A proline, set in a helix between two leucines, marks the middle of a binding site on a DUF2249 domain-containing protein from Zoogloeaceae. Just ahead of it runs a loop bearing a histidine and an aspartate, and polar and charged side chains line the helices nearby. The binder aimed at this site is a 75-residue helical minibinder. None of the designs here has been made or assayed, so every structure and every effect on binding is a prediction.

The target sequence is: MEETAMFDTAVHSFDARGVAKRFRHAAIFGALEALSDGETMRFVNDHDPLPLLDQIQQRYGRQVGIAYVAREPGNIVIDFSVQVSEAAAGTAAAGTAAGSCGGGNGCGCSGG

The starting binder is: SPVESVYRALARDFAGDPYHARIMAALTRRELAEILRRAGERAAALRVLRRVFRRAGIDDDFDLELYFEYIVRKQ

Predicted complex (target, then binder):
């Protein structure tokens, strides 16, 4: 709300409803891992993805902020905000954010 | 019971969402107990949960694994 230009240029839409179920999980994590610090993925889904949110919280902790924009059946909109620099201020011991290289999870090749 | 506690937590968390309601309608307390009992045998627990998903009309291996982890964490 405070910084209008940053608001518009930092948000990238991702509509999971248009992604084949077979690829959906990998695409979601791949998209998250592709974002730079300070960017936001505006995620759209047909159902409330509670298990996915739990997994994201377990994997990234505070490095990915989660905020509902809309939470109605059939129209779930969630902003995933990448905050790696802030969370990683003292991260020398942990390496790159909690996003680790696992097989097809779309993370870098750092361990997990 | 632990199984009833987890079942109620899942029902509460998933209330109001048609997708989750379909899964919860297919999930029996007996199957939930089996999933929790076999949590250390991932493949066996996932087979039980996959049967539930198929009864709910859902064929999604990745969401299956997400649900398994979510269920186990409610314990």
């Amino acid at each position: 709300m405070e910084e209008t230009a940053m608001f518009d240029t930092a948000v990238h839409s991702f509509d999971a409803r248009g992604v084949a179920k077979r690829f959906r999980h990998a695409a979601i994590f791949g998209a998250l891992e592709a974002l730079s610090d300070g960017e936001t993925m505006r995620f759209v889904n047909d159902h409330d993805p509670l298990p996915l949110l739990d997994q994201i919280q377990q994997r990234y902790g505070r490095q990915v902020g989660i905020a509902y924009v809309a939470r109605e059946p059939g129209n779930i909109v969630i902003d995933f905000s990448v905050q790696v620099s802030e969370a990683a201020a003292g991260t020398a011991a942990a390496g790159t954010a909690a996003g680790s290289c696992g097989g097809g999870n779309g993370c870098g090749c750092s361990g997990g | 019971s632990p199984v009833e506690s987890v079942y109620r937590a899942l029902a509460r968390d998933f209330a109001g969402d048609p997708y989750h309601a379909r899964i919860m309608a297919a999930l029996t307390r007996r199957e939930l107990a089996e999933i929790l009992r076999r949590a250390g045998e991932r493949a066996a627990a996932l087979r039980v949960l996959r049967r539930v998903f198929r009864r709910a009309g859902i064929d999604d291996d990745f969401d299956l694994e997400l649900y398994f982890e979510y269920i186990v964490r409610k314990q």

The proline is the target's P51, flanked by L50 and L52. In the starting model, the binder's fifth helix lies across this patch with L66, Y67 and Y70, while its E69 and R73 reach the target's D54, Q55 and Q58. F14 comes in from the binder's first helix to meet L50 and P51. The binder's D17, Y19 and H20 gather at the target loop holding H47 and D48, and its P18 touches the target's P73. On another flank, the binder's D60 and F62 meet the target's K21 and H25.

Each mutant is built on the running best, initially this starting design, and is compared with it. Mutations are always in the binder.

The first mutant, E69N, leaves predicted binding about where it was. The glutamate, on the fifth helix, hydrogen bonds to the target's Q55, whereas the shorter asparagine makes no lasting contact with the target. That bond seems to be worth little, perhaps because water can serve an exposed glutamine just as well. The starting design stays the running best.

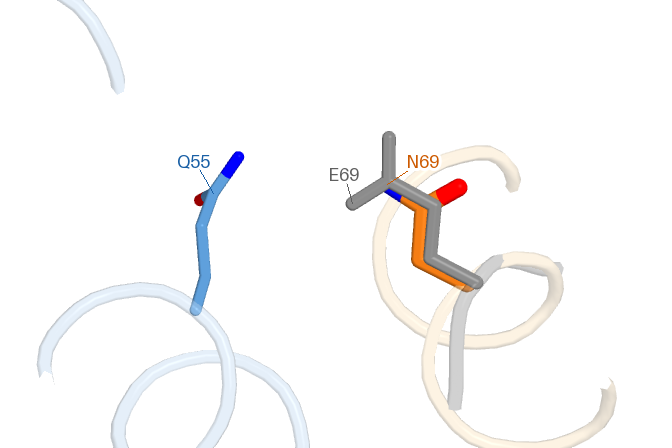
E69N beside the target's Q55, with the old side chain in gray, the new one in orange and target residues in blue. Throughout, dashed lines are the polar contacts of just the one model drawn; the description keeps to bonds found in a majority of the models.

Y67S, on the same helix, is predicted to diminish binding. The tyrosine rests against the target's P51, which serine only grazes, and a new contact between the binder's F62 and the target's R24 does not make up the difference. Aromatic rings pair well with proline, so the missing ring may be part of the cost. Y67 stays.

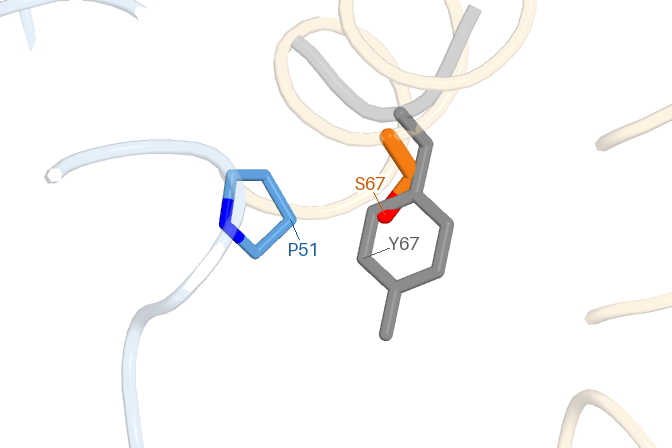
Y67S and the target's P51.

With D13V, the model sees no real change in binding. This position on the first helix only brushes the target's L50, whether it holds aspartate or valine, so the greasier side chain finds little to bury. Elsewhere, the binder's F62 picks up the target's K21 and R24, while its D17 loses contact with H47 and its L66 with P51 and Q55. The mutation is not kept.

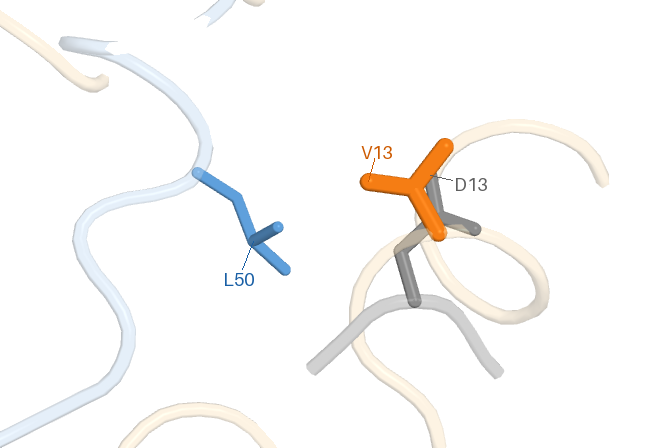
D13V near the target's L50.

D13E and D63E together bring a predicted gain. Each lengthens an acidic side chain by one carbon. E13 skims the target's L50 just as the aspartate did, but on the fifth helix, where D63 had no stable partner, E63 hydrogen bonds to the target's H47. The added reach at 63 is the likelier explanation, although this mutant alone cannot separate the two. Both mutations enter the running best.

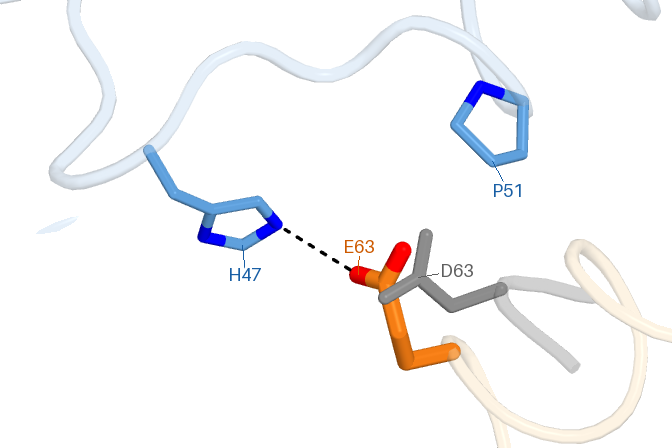
D63E with the target's H47 and P51.

The pair D17N and E63L makes the binder far less likely to bind, by the model, which can no longer place it reliably on the target. In the running best, D17 sits in a binder loop, leaning on the target's H47 and D48 and hydrogen bonding to the backbone of D48, while E63 bonds to H47. The mutant strips both negative charges from around that histidine, and leucine cannot hydrogen bond through its side chain at all. Either change could be responsible, and neither is kept.

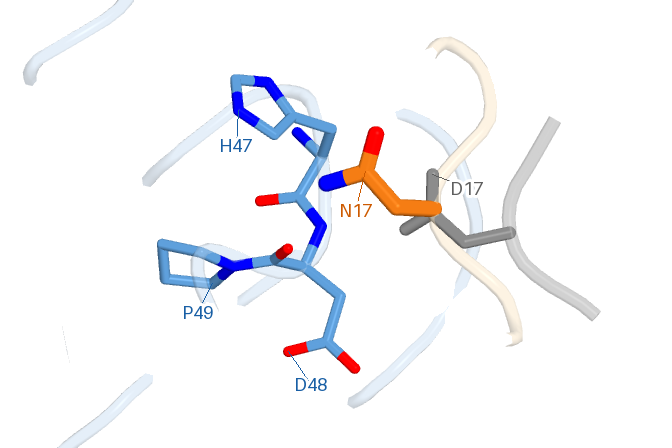
D17N, laid onto the earlier design's pose, with the target's H47, D48 and P49.

H20N, on the second helix, is predicted to boost binding. The histidine presses against the target's D48 and hydrogen bonds to its backbone, and asparagine keeps that bond with a smaller side chain. Nothing new forms, and the binder's F14 and L66 actually lose touch with the target's P51, so the contacts do not explain the gain. A compact amide may simply fit beside the loop more easily than a ring. N20 joins the running best.

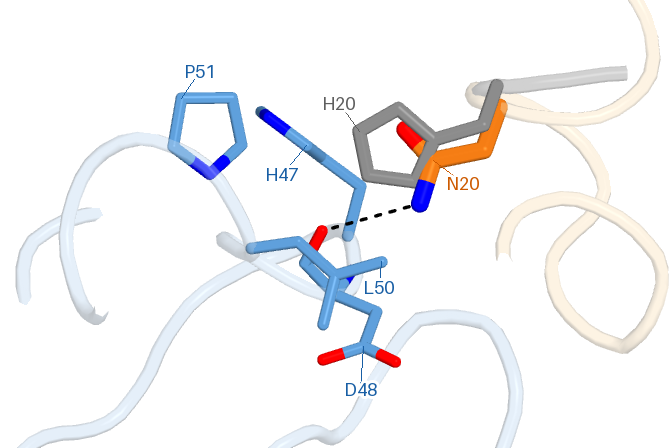
H20N among the target's H47, D48, L50 and P51.

Next comes Y70L, and with it a large predicted loss. From the fifth helix, the tyrosine spreads across the target's L50, P51 and D54, but with leucine there the model finds no dependable docked position. Leucine is hydrophobic, yet it is shorter and has neither a flat face nor a polar tip. The patch seems to need more than grease, and Y70 is retained.

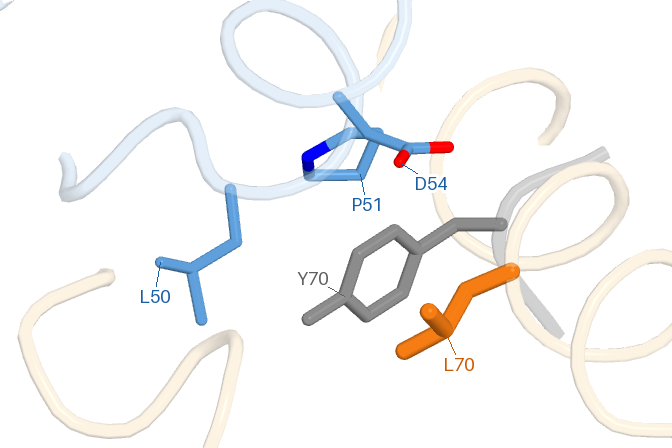
Y70L, laid onto the earlier design's pose, with the target's L50, P51 and D54.

The F62Y mutant is predicted to bind more tightly. In the loop before the fifth helix, phenylalanine lies against the target's H25, whereas tyrosine settles against K21 and R22. The binder's L66 also regains its contact with the target's P51. Lysine and arginine have long stems and charged ends, which plausibly suit a ring with a polar hydroxyl, though no new hydrogen bond appears. Y62 is carried forward.

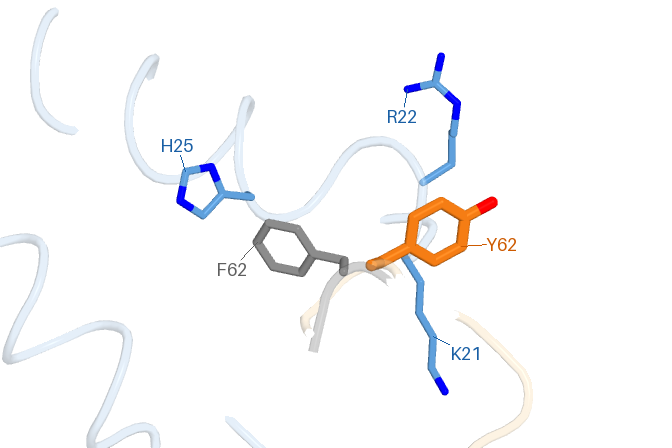
F62Y with the target's K21, R22 and H25.

E13S is expected neither to help nor to hurt. Serine, like the glutamate before it, makes only glancing contact with the target's L50. Giving up both length and charge has no evident cost, as one might expect at the rim of an interface. The running best keeps E13.

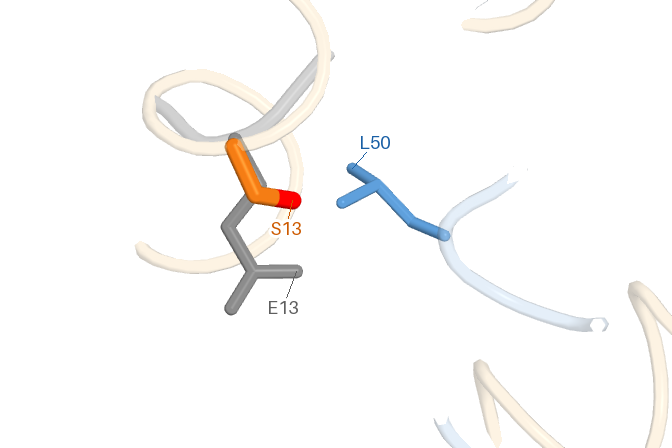
E13S next to the target's L50.

By the model, E63Q is less likely to bind. Glutamine has nearly the shape of glutamate, but the hydrogen bond to the target's H47 fades to a faint touch, and the binder's Y62 slips off the target's K21. Length alone is apparently not enough here. A charged carboxylate is a stronger hydrogen bond acceptor than a neutral amide, which may be what the histidine needs. E63 remains.

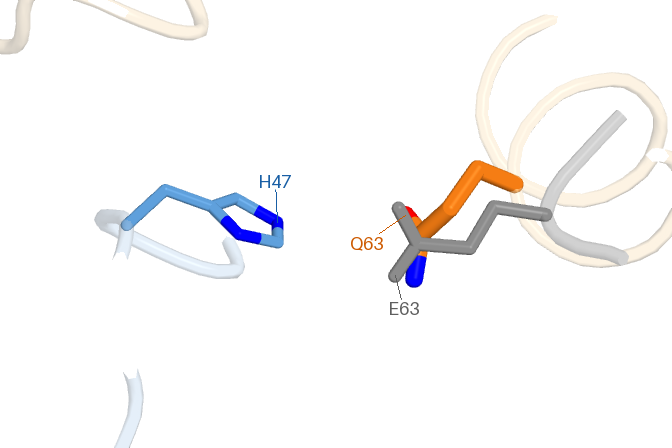
E63Q and the target's H47.

Combining F14Y with D17Y is predicted to diminish binding sharply. On the first helix, Y14 touches the target's L50 and P51, where F14 touched only L50. Y17 lies against H47, L50 and P51, but gives up the aspartate's hydrogen bond to the D48 backbone.

The whole binder shifts as well. Its N20 loses its own bond to that backbone, P18 leaves the target's P73, and Y62 leaves K21, while new contacts form between the binder's D60 and K21 and between Y62 and the target's I28. Extra ring contact seems a poor trade for a bonded loop, though the blame cannot be assigned to one mutation. Both are dropped.

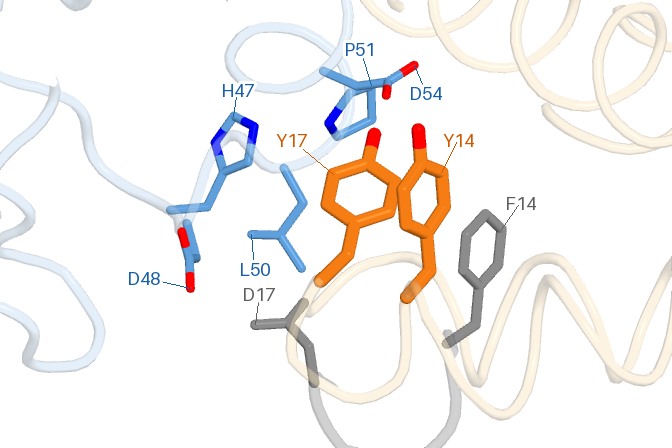
D17Y and F14Y, with the old binder laid onto the new pose, beside the target's H47, D48, L50, P51 and D54.

E63W is expected to hurt. Tryptophan covers the target's H47, P49 and L52, but the hydrogen bond to H47 is gone. The neighboring binder loop changes partners too: D60 moves its salt bridge from the target's K21 to R24 while still touching K21, the backbone of D59 bonds to K21, and Y62 loses that lysine. Farther off, the binder's R73 fits less snugly against the target's D54. Broad coverage does not appear to replace a well-placed carboxylate, so E63 stays.

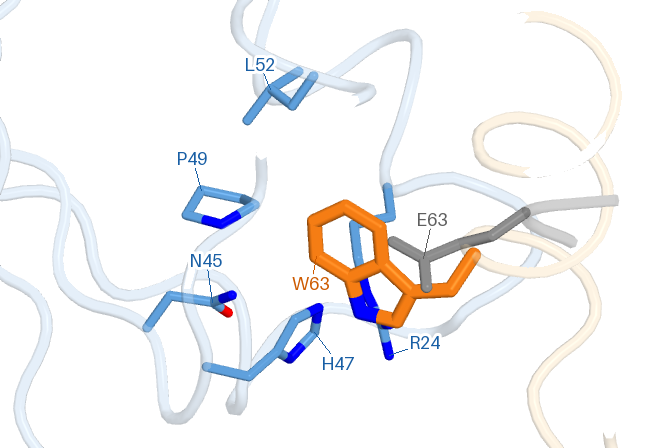
E63W among the target's R24, N45, H47, P49 and L52.

The Y70Q mutant is predicted to bind much more weakly. Glutamine still reaches the target's L50 and P51, but no longer meets D54, and its slim, flexible chain offers less surface than a ring. Taken with the leucine mutant, this suggests that the position depends on a large, flat side chain spanning all three residues. The tyrosine stays in place.

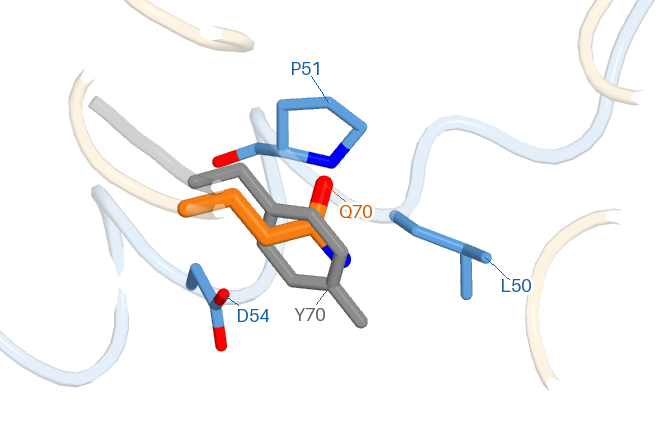
Y70Q with the target's L50, P51 and D54.

E13D, a return to the starting residue, makes no appreciable difference to predicted binding. Either acid is only just in range of the target's L50. This does clarify the earlier double mutant: if undoing D13E costs nothing, that gain most likely came from D63E. The running best is unchanged.

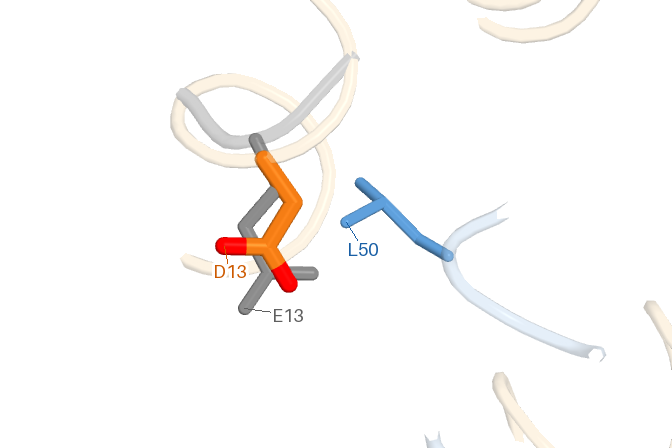
E13D beside the target's L50.

D60R with R73E, a pair of charge reversals, gives a predicted loss. The binder's D60, in a loop, forms a salt bridge with the target's K21, whereas arginine there finds no regular partner. On the fifth helix, R73 forms a salt bridge with the target's D54 and lies against Q58. Glutamate can hydrogen bond to Q58, but it puts a negative charge close to D54. Both swaps work against the target's charges, and their separate costs are unknown. Neither is adopted.

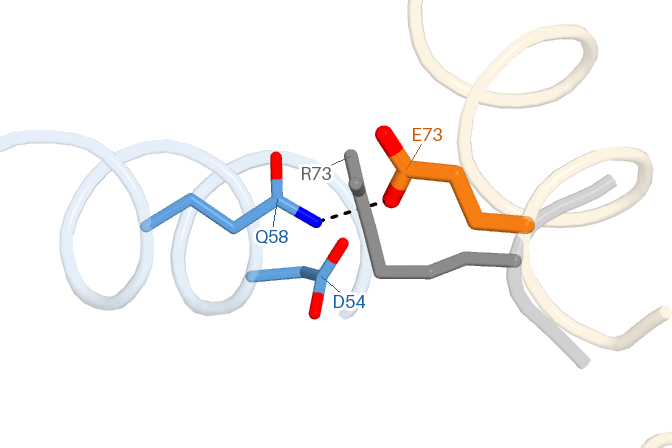
R73E with the target's D54 and Q58.

D17K on its own makes the binder far less likely to bind, by the model, and no trustworthy complex emerges. The aspartate nestles against the target's H47 and D48 and bonds to the D48 backbone. Lysine is longer and opposite in charge, and its side chain cannot accept a hydrogen bond. All three mutants that replace D17 fare very poorly, and this one shows that a change here can be enough by itself. D17 is kept.

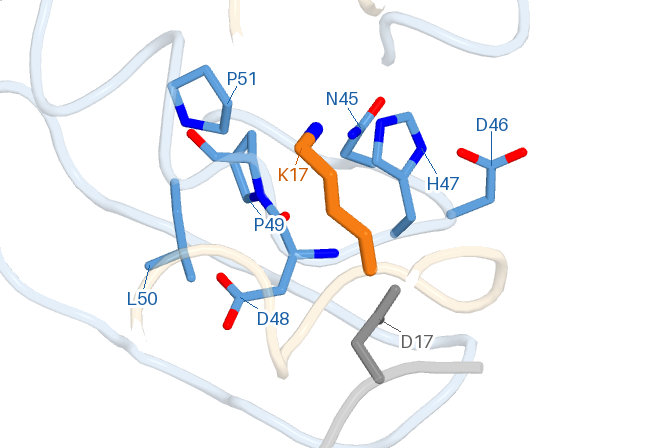
D17K, laid onto the earlier design's pose, with the target loop and helix residues N45 through P51.

For L66E, predicted binding holds roughly steady. The leucine, on the fifth helix, touches the target's H25, P51 and Q55. Glutamate gives up P51, stays against Q55 and forms a hydrogen bond to H25. The spot borders both nonpolar and polar surface, so one kind of contact may be offsetting the other. The running best keeps its leucine.

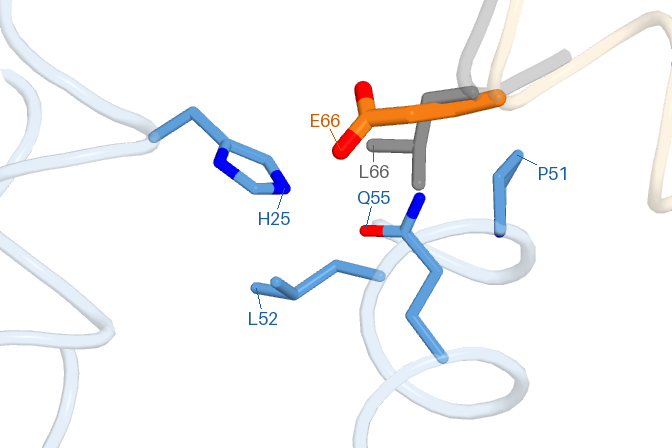
L66E among the target's H25, P51, L52 and Q55.

Y67F is predicted to bind more weakly. Only the hydroxyl is removed, yet the ring's contact with the target's P51 becomes marginal, even as the binder's F14 regains that proline. Serine, a hydroxyl without a ring, also gave a predicted loss, so the whole tyrosine seems to matter. The hydroxyl may help position the ring, but no hydrogen bond to the target shows up to explain it. Y67 is retained.

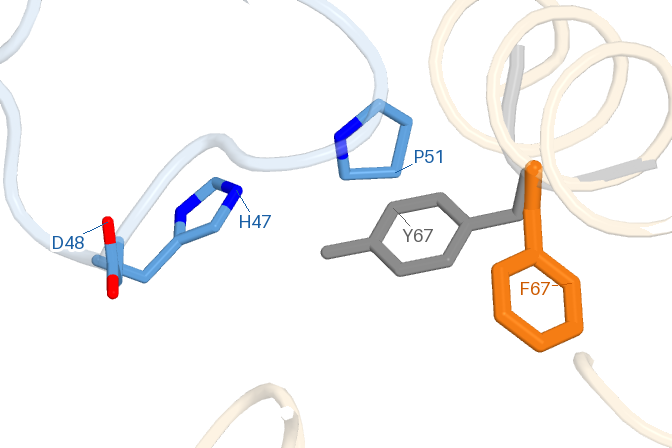
Y67F with the target's H47, D48 and P51.

N20M is expected to hurt binding. Methionine lies against the target's D48 and L50 but loses the hydrogen bond to the D48 backbone, and the binder's R73 again eases away from the target's D54. Histidine and asparagine both make the backbone bond, so this position appears to value a polar partner for the loop over extra nonpolar contact. N20 stays.

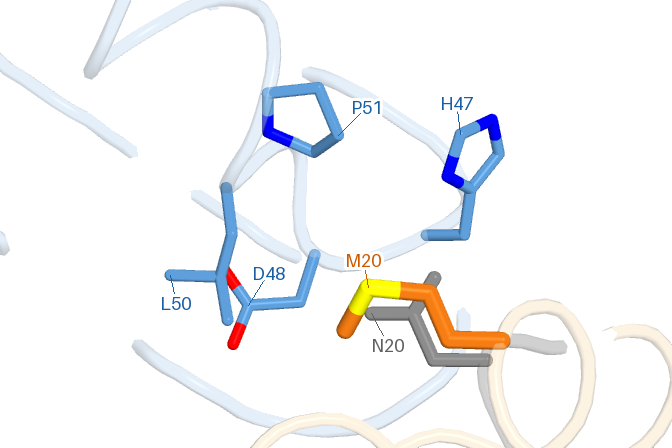
N20M beside the target's H47, D48, L50 and P51.

The best design overall is the one reached with F62Y, carrying D13E, H20N, F62Y and D63E. It is predicted to bind far more tightly than the starting design, and the model is confident of its interface.

Its sequence is: SPVESVYRALAREFAGDPYNARIMAALTRRELAEILRRAGERAAALRVLRRVFRRAGIDDDYELELYFEYIVRKQ

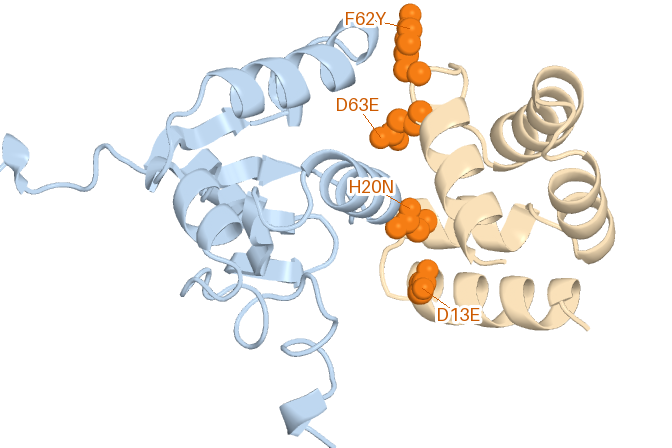
The final complex, with the target in pale blue, the binder in pale orange and the side chains that differ from the start as orange spheres.

For this target, the predictions favor precise polar partners at the H47 and D48 loop. That means a small acid at binder position 17 and a compact amide at 20, both bonding to the D48 backbone, and a glutamate at 63 to reach H47. Avoid lysine at 17, methionine at 20, and glutamine or tryptophan at 63, even where the larger side chains add contact.

Over the target's L50 and P51, the predictions favor aromatic rings, with F14 beside L50, tyrosine at 67 against P51, and especially tyrosine at 70, stretching on to D54. Smaller replacements for either tyrosine are expected to hurt, even phenylalanine at 67. On the flanks, they favor tyrosine at 62 against K21 and R22, and keeping the complementary charges of D60 and R73, which face K21 and D54, over reversing the pair. Positions 13, 66 and 69 accept the substitutions tried with little predicted effect, making them the likeliest places to have room for change.